Engineer: The target is the ATP-cone domain of the transcriptional repressor NrdR from Opitutus terrae: IVVIKRDGRREEFSRDKLLHAVRAACHKRPVDVEQITMLIEDVIDMLEAHYDSEIPSAAIGDAVMQRLRSMDQVAYVRFASVYKEFRDVSE

The starting nanobody is: QVQLVESGGGLVQPGGSLRLSCAASGFSFESYDLVYLGWFRQAPGQGLEAVAAINFYSGSTYYADSVKGRFTISRDNSKNTLYLQMNSLRAEDTAVYYCAADELIDAYLKDYELYWGQGTLVTVSS

Modelled complex:
């Protein structure tokens, strides 16, 4: 599975990279490792159900943000600020 | 010894307006590597909700769906102050409102420090 970055670059999907990004967003937040792990697995399952061989990096970011919003509101804002700017935060 | 101090809360009737302010002391917004400045709220018996945020460098804004079109976040860096203009207030906006600044301490380690104000109570009641 290949990730298509905003600038057109292609990168192999990395579960570890996704885990590190979500853990960073949850730094010093009351979110345990099991919650983070379940969020990651749920994101991967959703992406595999909707995409075949190529995944836009925006789709990954959107999937994470949607789930973080339910889990921890601070982590959600932090993730959006670092990994997907507030370009259209009305969504 | 970063301090954030909220003001402007109080009792207001439905349909009214309030302007919240958050003054920073012990630092300048521009001298820290801030990720965002934002307003969060917590109603009695509820979890913390993100109300509005502004990305520090890009200026992009976020608003919760429940406040879009009614609330406006803004900042004045020369005064180290973040604002929340709240219009068309509703009973469900009743909450303690908190100002927050989220600093990136170390980009390599993904280390962050989150600073909170003590909160200001907003009560919307007839």
């Amino acid at each position: 599975i290949v990730v298509i970055k905003r600038d057109g670059r292609r990168e192999e999907f990395s579960r570890d990279k996704l885990l590190h990004a979500v853990r960073a967003a949850c730094h010093k937040r009351p979110v345990d490792v099991e919650q983070i792990t379940m969020l990651i697995e749920d994101v991967i399952d959703m992406l595999e159900a909707h995409y075949d061989s190529e995944i836009p990096s925006a789709a990954i970011g959107d999937a994470v943000m949607q789930r973080l919003r339910s889990m921890d509101q601070v982590a959600y804002v932090r993730f959006a600020s670092v990994y997907k700017e507030f370009r259209d935060v009305s969504e | 010894q970063v301090q954030l101090v909220e003001s402007g809360g109080g009792l207001v009737q439905p349909g009214g307006s309030l302007r919240l302010s958050c003054a920073a002391s012990g630092f300048s917004f521009e001298s820290y590597d801030l990720v965002y400045l934002g307003w969060f709220r917590q109603a009695p018996g509820q979890g913390l909700e993100a109300v509005a945020a502004i990305n520090f460098y890009s200026g992009s804004t976020y608003y919760a769906d429940s406040v879009k079109g009614r609330f406006t976040i803004s900042r004045d860096n020369s005064k180290n102050t973040l604002y929340l203009q709240m219009n068309s207030l509703r009973a469900e906006d009743t909450a303690v409102y908190y100002c927050a600044a989220d600093e990136l301490i170390d980009a390599y380690l993904k280390d962050y420090e989150l600073y909170w104000g003590q909160g200001t109570l907003v009560t919307v009641s007839s």

Analyst: All structures and outcomes here are computed rather than measured, so they are plausible but unverified predictions.

Engineer: With each chain numbered sequentially, the first candidate carries Y112H in the binder's CDR3. What does the tyrosine touch, and how does histidine compare?

Analyst: Tyr112 rests against the target's His27 and Arg78. With histidine, the candidate underperforms the parent sequence by a wide margin in silico. It has no reliable placement on the target, so its contacts are unknown. A smaller, more polar ring may cover those two side chains less well.

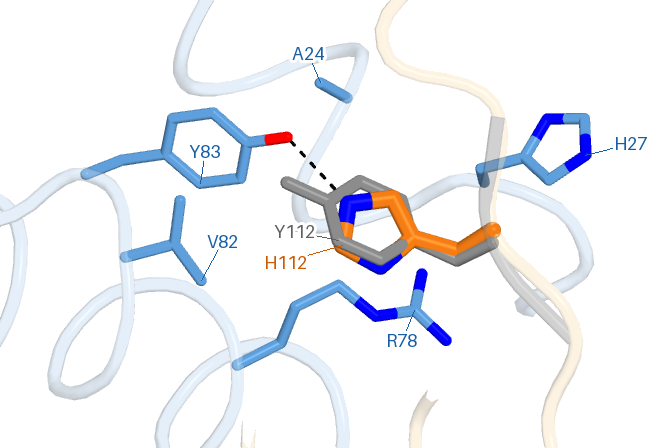
Y112H is shown near the target's His27 and Arg78, with the old side chain gray, the new one orange and target residues blue. Each close-up shows one of several predicted models, with close polar atoms joined by dashes; the discussion ignores those that don't recur across predictions.

Engineer: What about K110W, in the same loop?

Analyst: The binder's Lys110 lies against Ala24 on a target helix. The modelled interface deteriorates with tryptophan, and the binding geometry becomes uncertain. A rigid indole is probably harder to accommodate beside that helix than a flexible lysine.

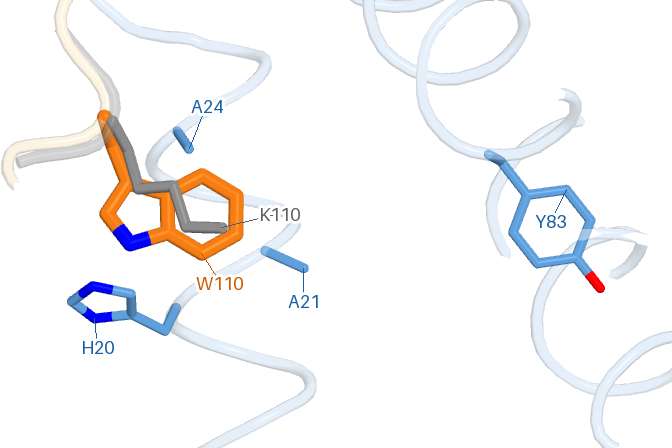
K110W is shown with the target's His20, Ala21, Ala24 and Tyr83.

Engineer: How does A53I in CDR2 fare?

Analyst: The binder's Ala53 only grazes the target's Val77. This candidate underperforms in silico and yields no dependable complex. Isoleucine might seem a natural partner for valine, but there may be room here for little more than a methyl group.

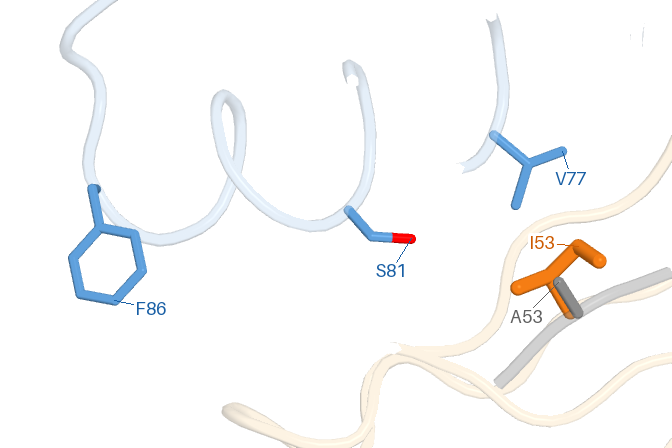
A53I is shown with the target's Val77, Ser81 and Phe86.

Engineer: Y112V puts valine in place of the ring that meets the target's His27 and Arg78. What happens?

Analyst: The modelled interface deteriorates, leaving no trustworthy contacts to inspect. Valine is hydrophobic, but likely too short to span both target residues.

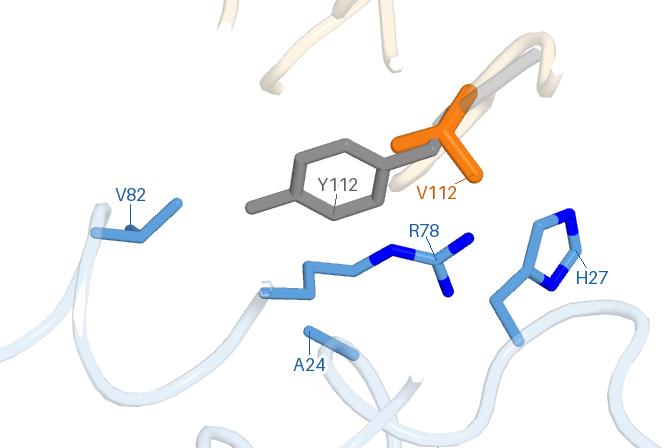
Y112V appears beside the target's Ala24, His27, Arg78 and Val82.

Engineer: And K110I, at the position facing the target's Ala24?

Analyst: It underperforms severely in silico, and where the nanobody would sit is unclear. Isoleucine branches close to the backbone, so together with the tryptophan result this suggests that stiff hydrophobic bulk fits poorly here.

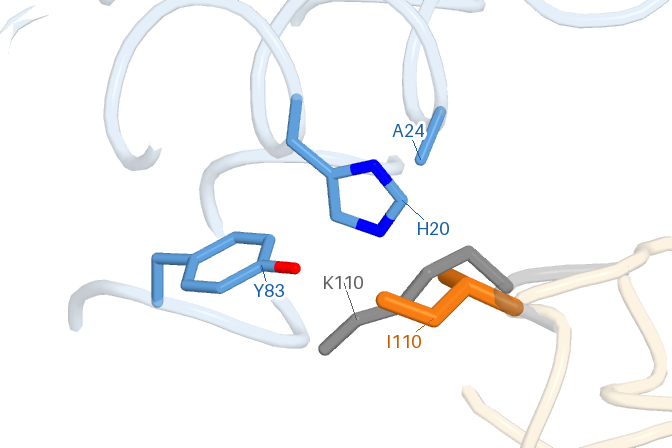
K110I appears beside the target's His20, Ala24 and Tyr83.

Engineer: What does Y112L do, with leucine replacing the tyrosine against the target's His27 and Arg78?

Analyst: The candidate underperforms the parent sequence in silico, without settling into a credible arrangement. Leucine reaches farther than valine but has no flat face. All three replacements are consistent with a need for a broad aromatic ring, a shape well suited to lying against histidine and arginine.

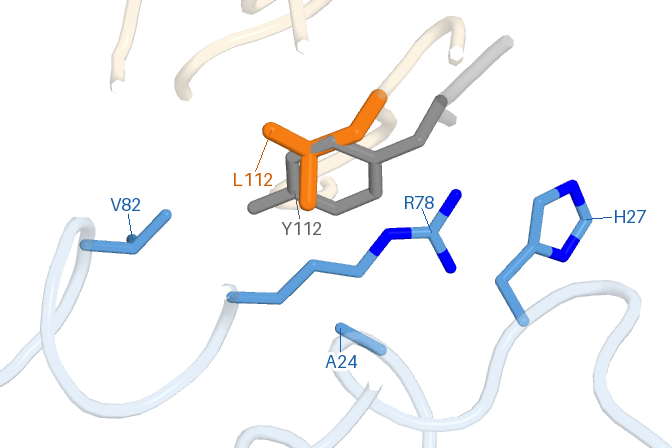
Y112L is drawn with the target's Ala24, His27, Arg78 and Val82.

Engineer: Suppose Y112L comes together with L114Y.

Analyst: That changes both the ring on the target's His27 and Arg78 and the CDR3 leucine touching the target's Val74. The modelled interface deteriorates sharply, and neither new side chain can be placed with confidence. The drop exceeds that of Y112L alone, so Tyr114 seems to add a cost in this background, perhaps through its bulk.

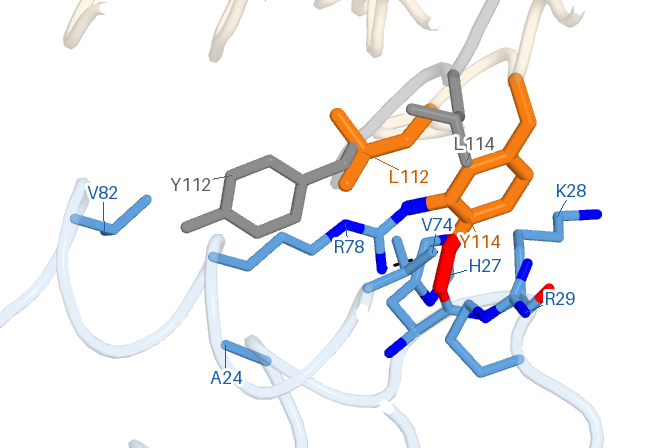
Y112L and L114Y are drawn with target residues including His27, Val74 and Arg78.

Engineer: The next candidate combines Y36M in CDR1 with S60L in CDR2. Where do those sit?

Analyst: The binder's Tyr36 contacts the target's Val77, Arg78 and Ser81, while its Ser60 just brushes the target's Phe86. In silico, the pair underperforms heavily, with no well-defined binding mode. Losing a ring against the target helix is a plausible cause, but the two substitutions cannot be separated.

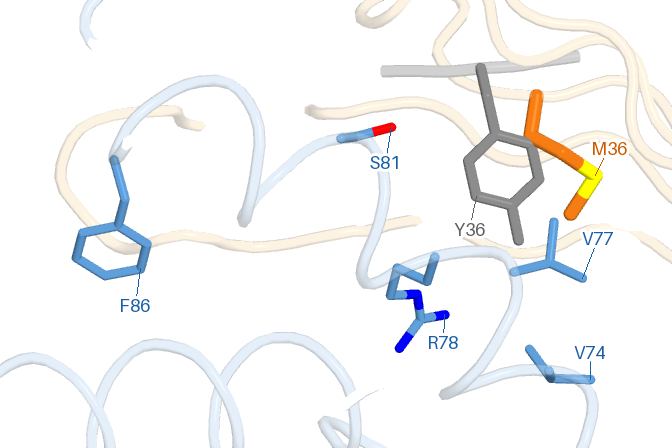
Y36M is shown among the target's Val74, Val77, Arg78, Ser81 and Phe86.

Engineer: What about Y36F alone, changing that same tyrosine on the target's Val77, Arg78 and Ser81?

Analyst: The modelled interface improves, and this candidate becomes the parent sequence. Phe36 keeps the contacts with Val77 and Arg78, though both it and the binder's Val35 lose their packing against Ser81. The contacts alone do not explain the gain. Possibly the tyrosine hydroxyl is partly buried without a hydrogen-bond partner, a cost that phenylalanine avoids.

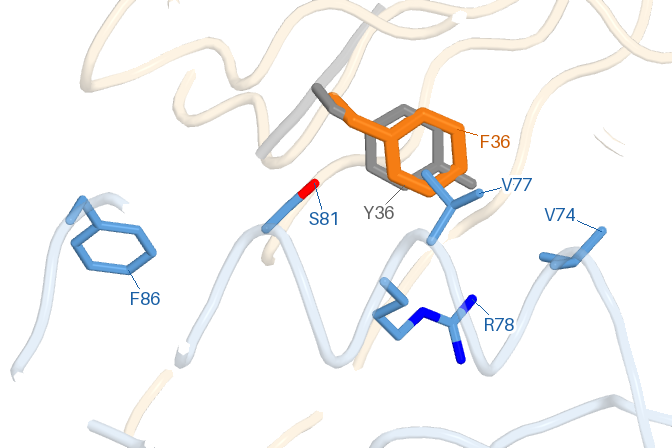
Y36F is shown among the target's Val74, Val77, Arg78, Ser81 and Phe86.

Engineer: On that parent sequence, what does D111E in CDR3 do?

Analyst: The binder's Asp111 forms a hydrogen bond with His27 in a target loop. Glutamate outperforms it in silico and is carried forward with Phe36. Glu111 leans against His27 in place of the hydrogen bond, and the binder's Tyr112 gains contact with the target's Val82. The extra methylene may let the loop settle more comfortably while keeping its charge.

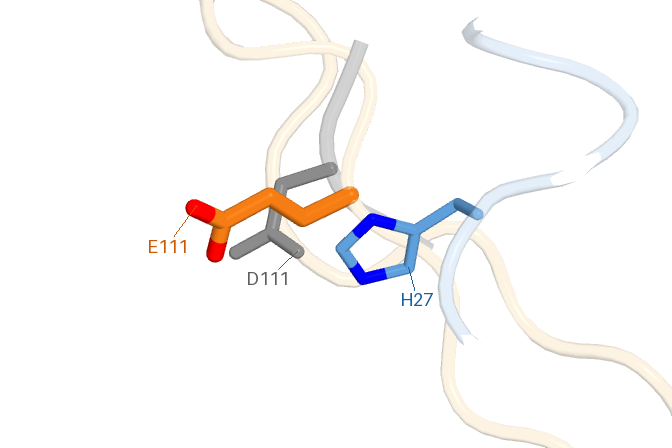
D111E is shown next to the target's His27.

Engineer: How do N55Q and S60I fare together in CDR2?

Analyst: The binder's Asn55 hydrogen-bonds to the backbone of the target's Ser81 and touches both Ser81 and Phe86. Ser60 has no consistent partner at this stage. The candidate performs about equally in silico, so the parent sequence stays. Gln55 retains only the packing against Ser81, and Ile60 finds no lasting contact. This suggests that the hydrogen bond is dispensable, at least in this pairing.

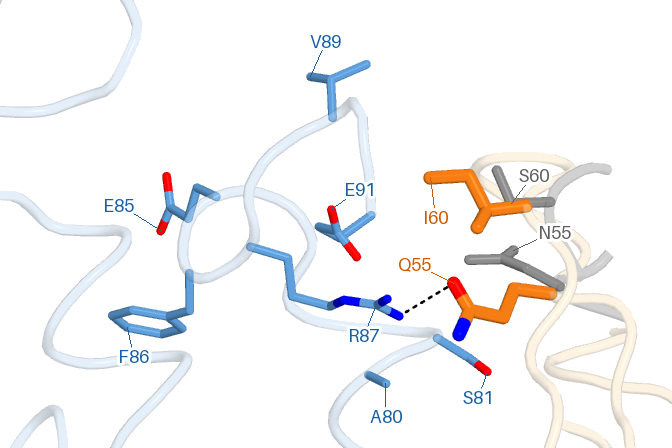
N55Q and S60I appear with target residues including Ala80, Ser81, Glu85 and Phe86.

Engineer: F36L swaps the ring on the target's Val77 and Arg78 for leucine. What is the result?

Analyst: There is a large deterioration in the modelled interface, and no convincing complex emerges. Hydrophobicity alone appears insufficient at the binder's position 36. A flat ring probably fits across this helix better, which also agrees with the methionine candidate.

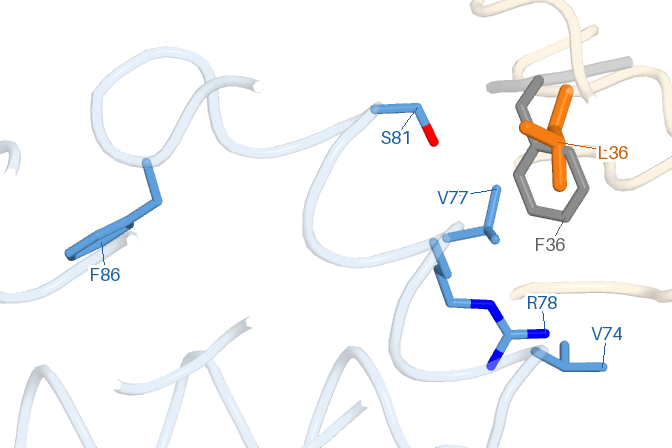
F36L is drawn with target residues including Val77, Arg78 and Ser81.

Engineer: What happens with F56G in CDR2 plus K110G in CDR3?

Analyst: The binder's Phe56 has no persistent target contact, while its Lys110 now touches the target's Ala24 and hydrogen-bonds to Tyr83. This candidate outperforms the parent sequence in silico and takes its place, with both glycines kept. Gly56 also lacks a steady partner, and Gly110 only skims the target's His20, Ala24 and His27. Glycine may relieve crowding or let a loop bend more favorably, but neither substitution can be credited alone.

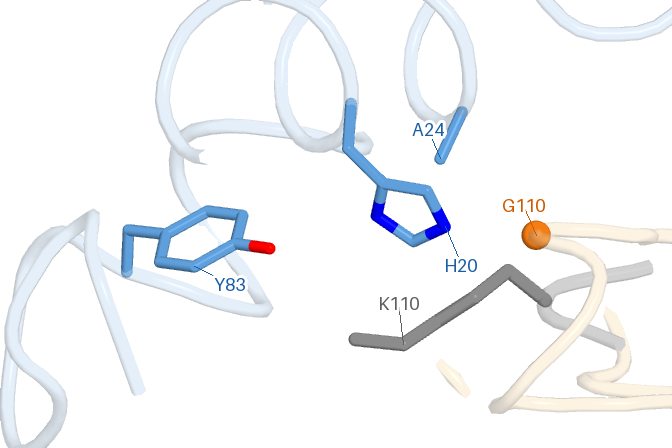
K110G is drawn with the target's His20, Ala24 and Tyr83.

Engineer: And D102N with L109Q, both in CDR3?

Analyst: Asp102 forms a salt bridge with the target's Arg78, and Leu109 makes glancing contact with the target's His20. The modelled interface deteriorates greatly, leaving the nanobody's position unresolved. Neutral asparagine cannot preserve the charge pair, which is the likelier cause, although a contribution from Gln109 cannot be excluded.

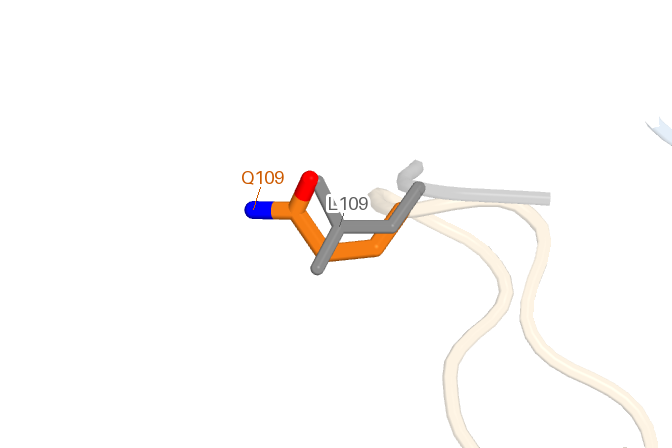
L109Q is laid onto the parent sequence's pose, with no target residue close enough to be drawn.

Engineer: How does the CDR3 pair E111R and L114E compare?

Analyst: The binder's Glu111 lies against the target's His27, and its Leu114 against the target's Val74. The result is essentially level in silico, and neither substitution is kept. Arg111 still rests on His27, hinting that reach matters more there than charge. Glu114 leaves Val74, packs against the target's Arg29 and forms salt bridges with Arg29 and Arg78. Those charge pairs may merely offset the lost hydrophobic contact and the cost of shedding water.

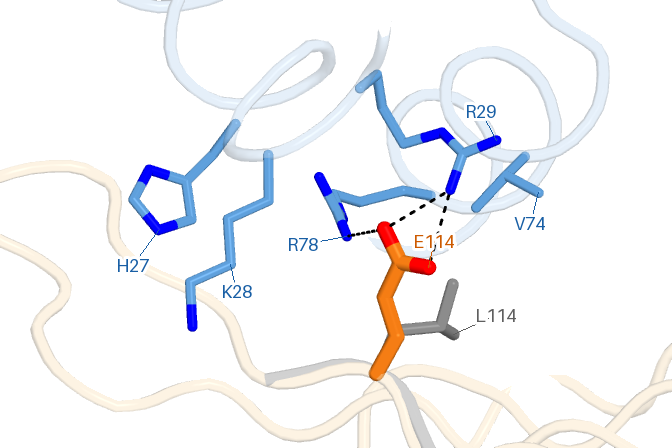
L114E appears with the target's His27, Lys28, Arg29, Val74 and Arg78.

Engineer: G110E adds a side chain where glycine lightly touches the target's His20, Ala24 and His27. How does it do?

Analyst: It underperforms in silico, so glycine stays. Glu110 hydrogen-bonds to His20 and sits against His20 and Ala24, so the added contacts do not account for the outcome. The loop may benefit more from glycine's small size or backbone freedom, a reading that also fits the tryptophan and isoleucine candidates.

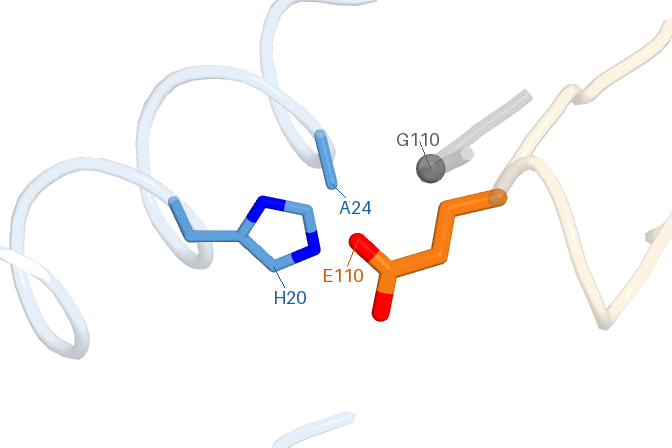
G110E appears with the target's His20 and Ala24.

Engineer: Which candidate is best overall?

Analyst: The one carrying Y36F, F56G, K110G and D111E. It far outperforms the starting nanobody in silico, and its interface is predicted with confidence. Its sequence is: QVQLVESGGGLVQPGGSLRLSCAASGFSFESYDLVFLGWFRQAPGQGLEAVAAINGYSGSTYYADSVKGRFTISRDNSKNTLYLQMNSLRAEDTAVYYCAADELIDAYLGEYELYWGQGTLVTVSS

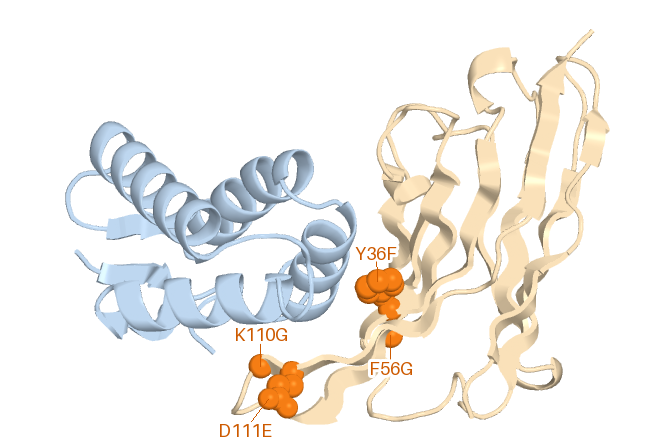
The whole final complex is shown with the target pale blue, the binder pale orange and the side chains that differ from the start as orange spheres.

Engineer: What does this target want from a binder?

Analyst: The predictions favor surrounding the target's Arg78 with aromatic rings and a negative charge. The binder's Phe36 covers Val77 and Arg78, its Tyr112 covers Ala24, His27 and Arg78, and its Asp102 supplies the salt bridge. They also favor glycine at binder position 110 and, at 111, a side chain long enough to lie along the target's His27.

Several unvaried binder residues complete the modelled interface. In the framework, Phe40 meets the target's Gln73, Val74 and Val77, Trp116 meets Val74, and the backbone of Ala50 hydrogen-bonds to Gln73. In the loops, Tyr57 touches the target's Val82, Ser58 touches Phe86, and Glu113 pairs with Lys28. Binder positions 55 and 114 appear to have some latitude, with glutamine and glutamate tolerated respectively, though each appears only alongside another substitution.

The predictions argue against smaller or nonaromatic residues at binder positions 36 and 112, against bulk at 53 and 110, and probably against neutralizing Asp102. They also give no reason to prefer a substitution simply because it adds a hydrogen bond or salt bridge.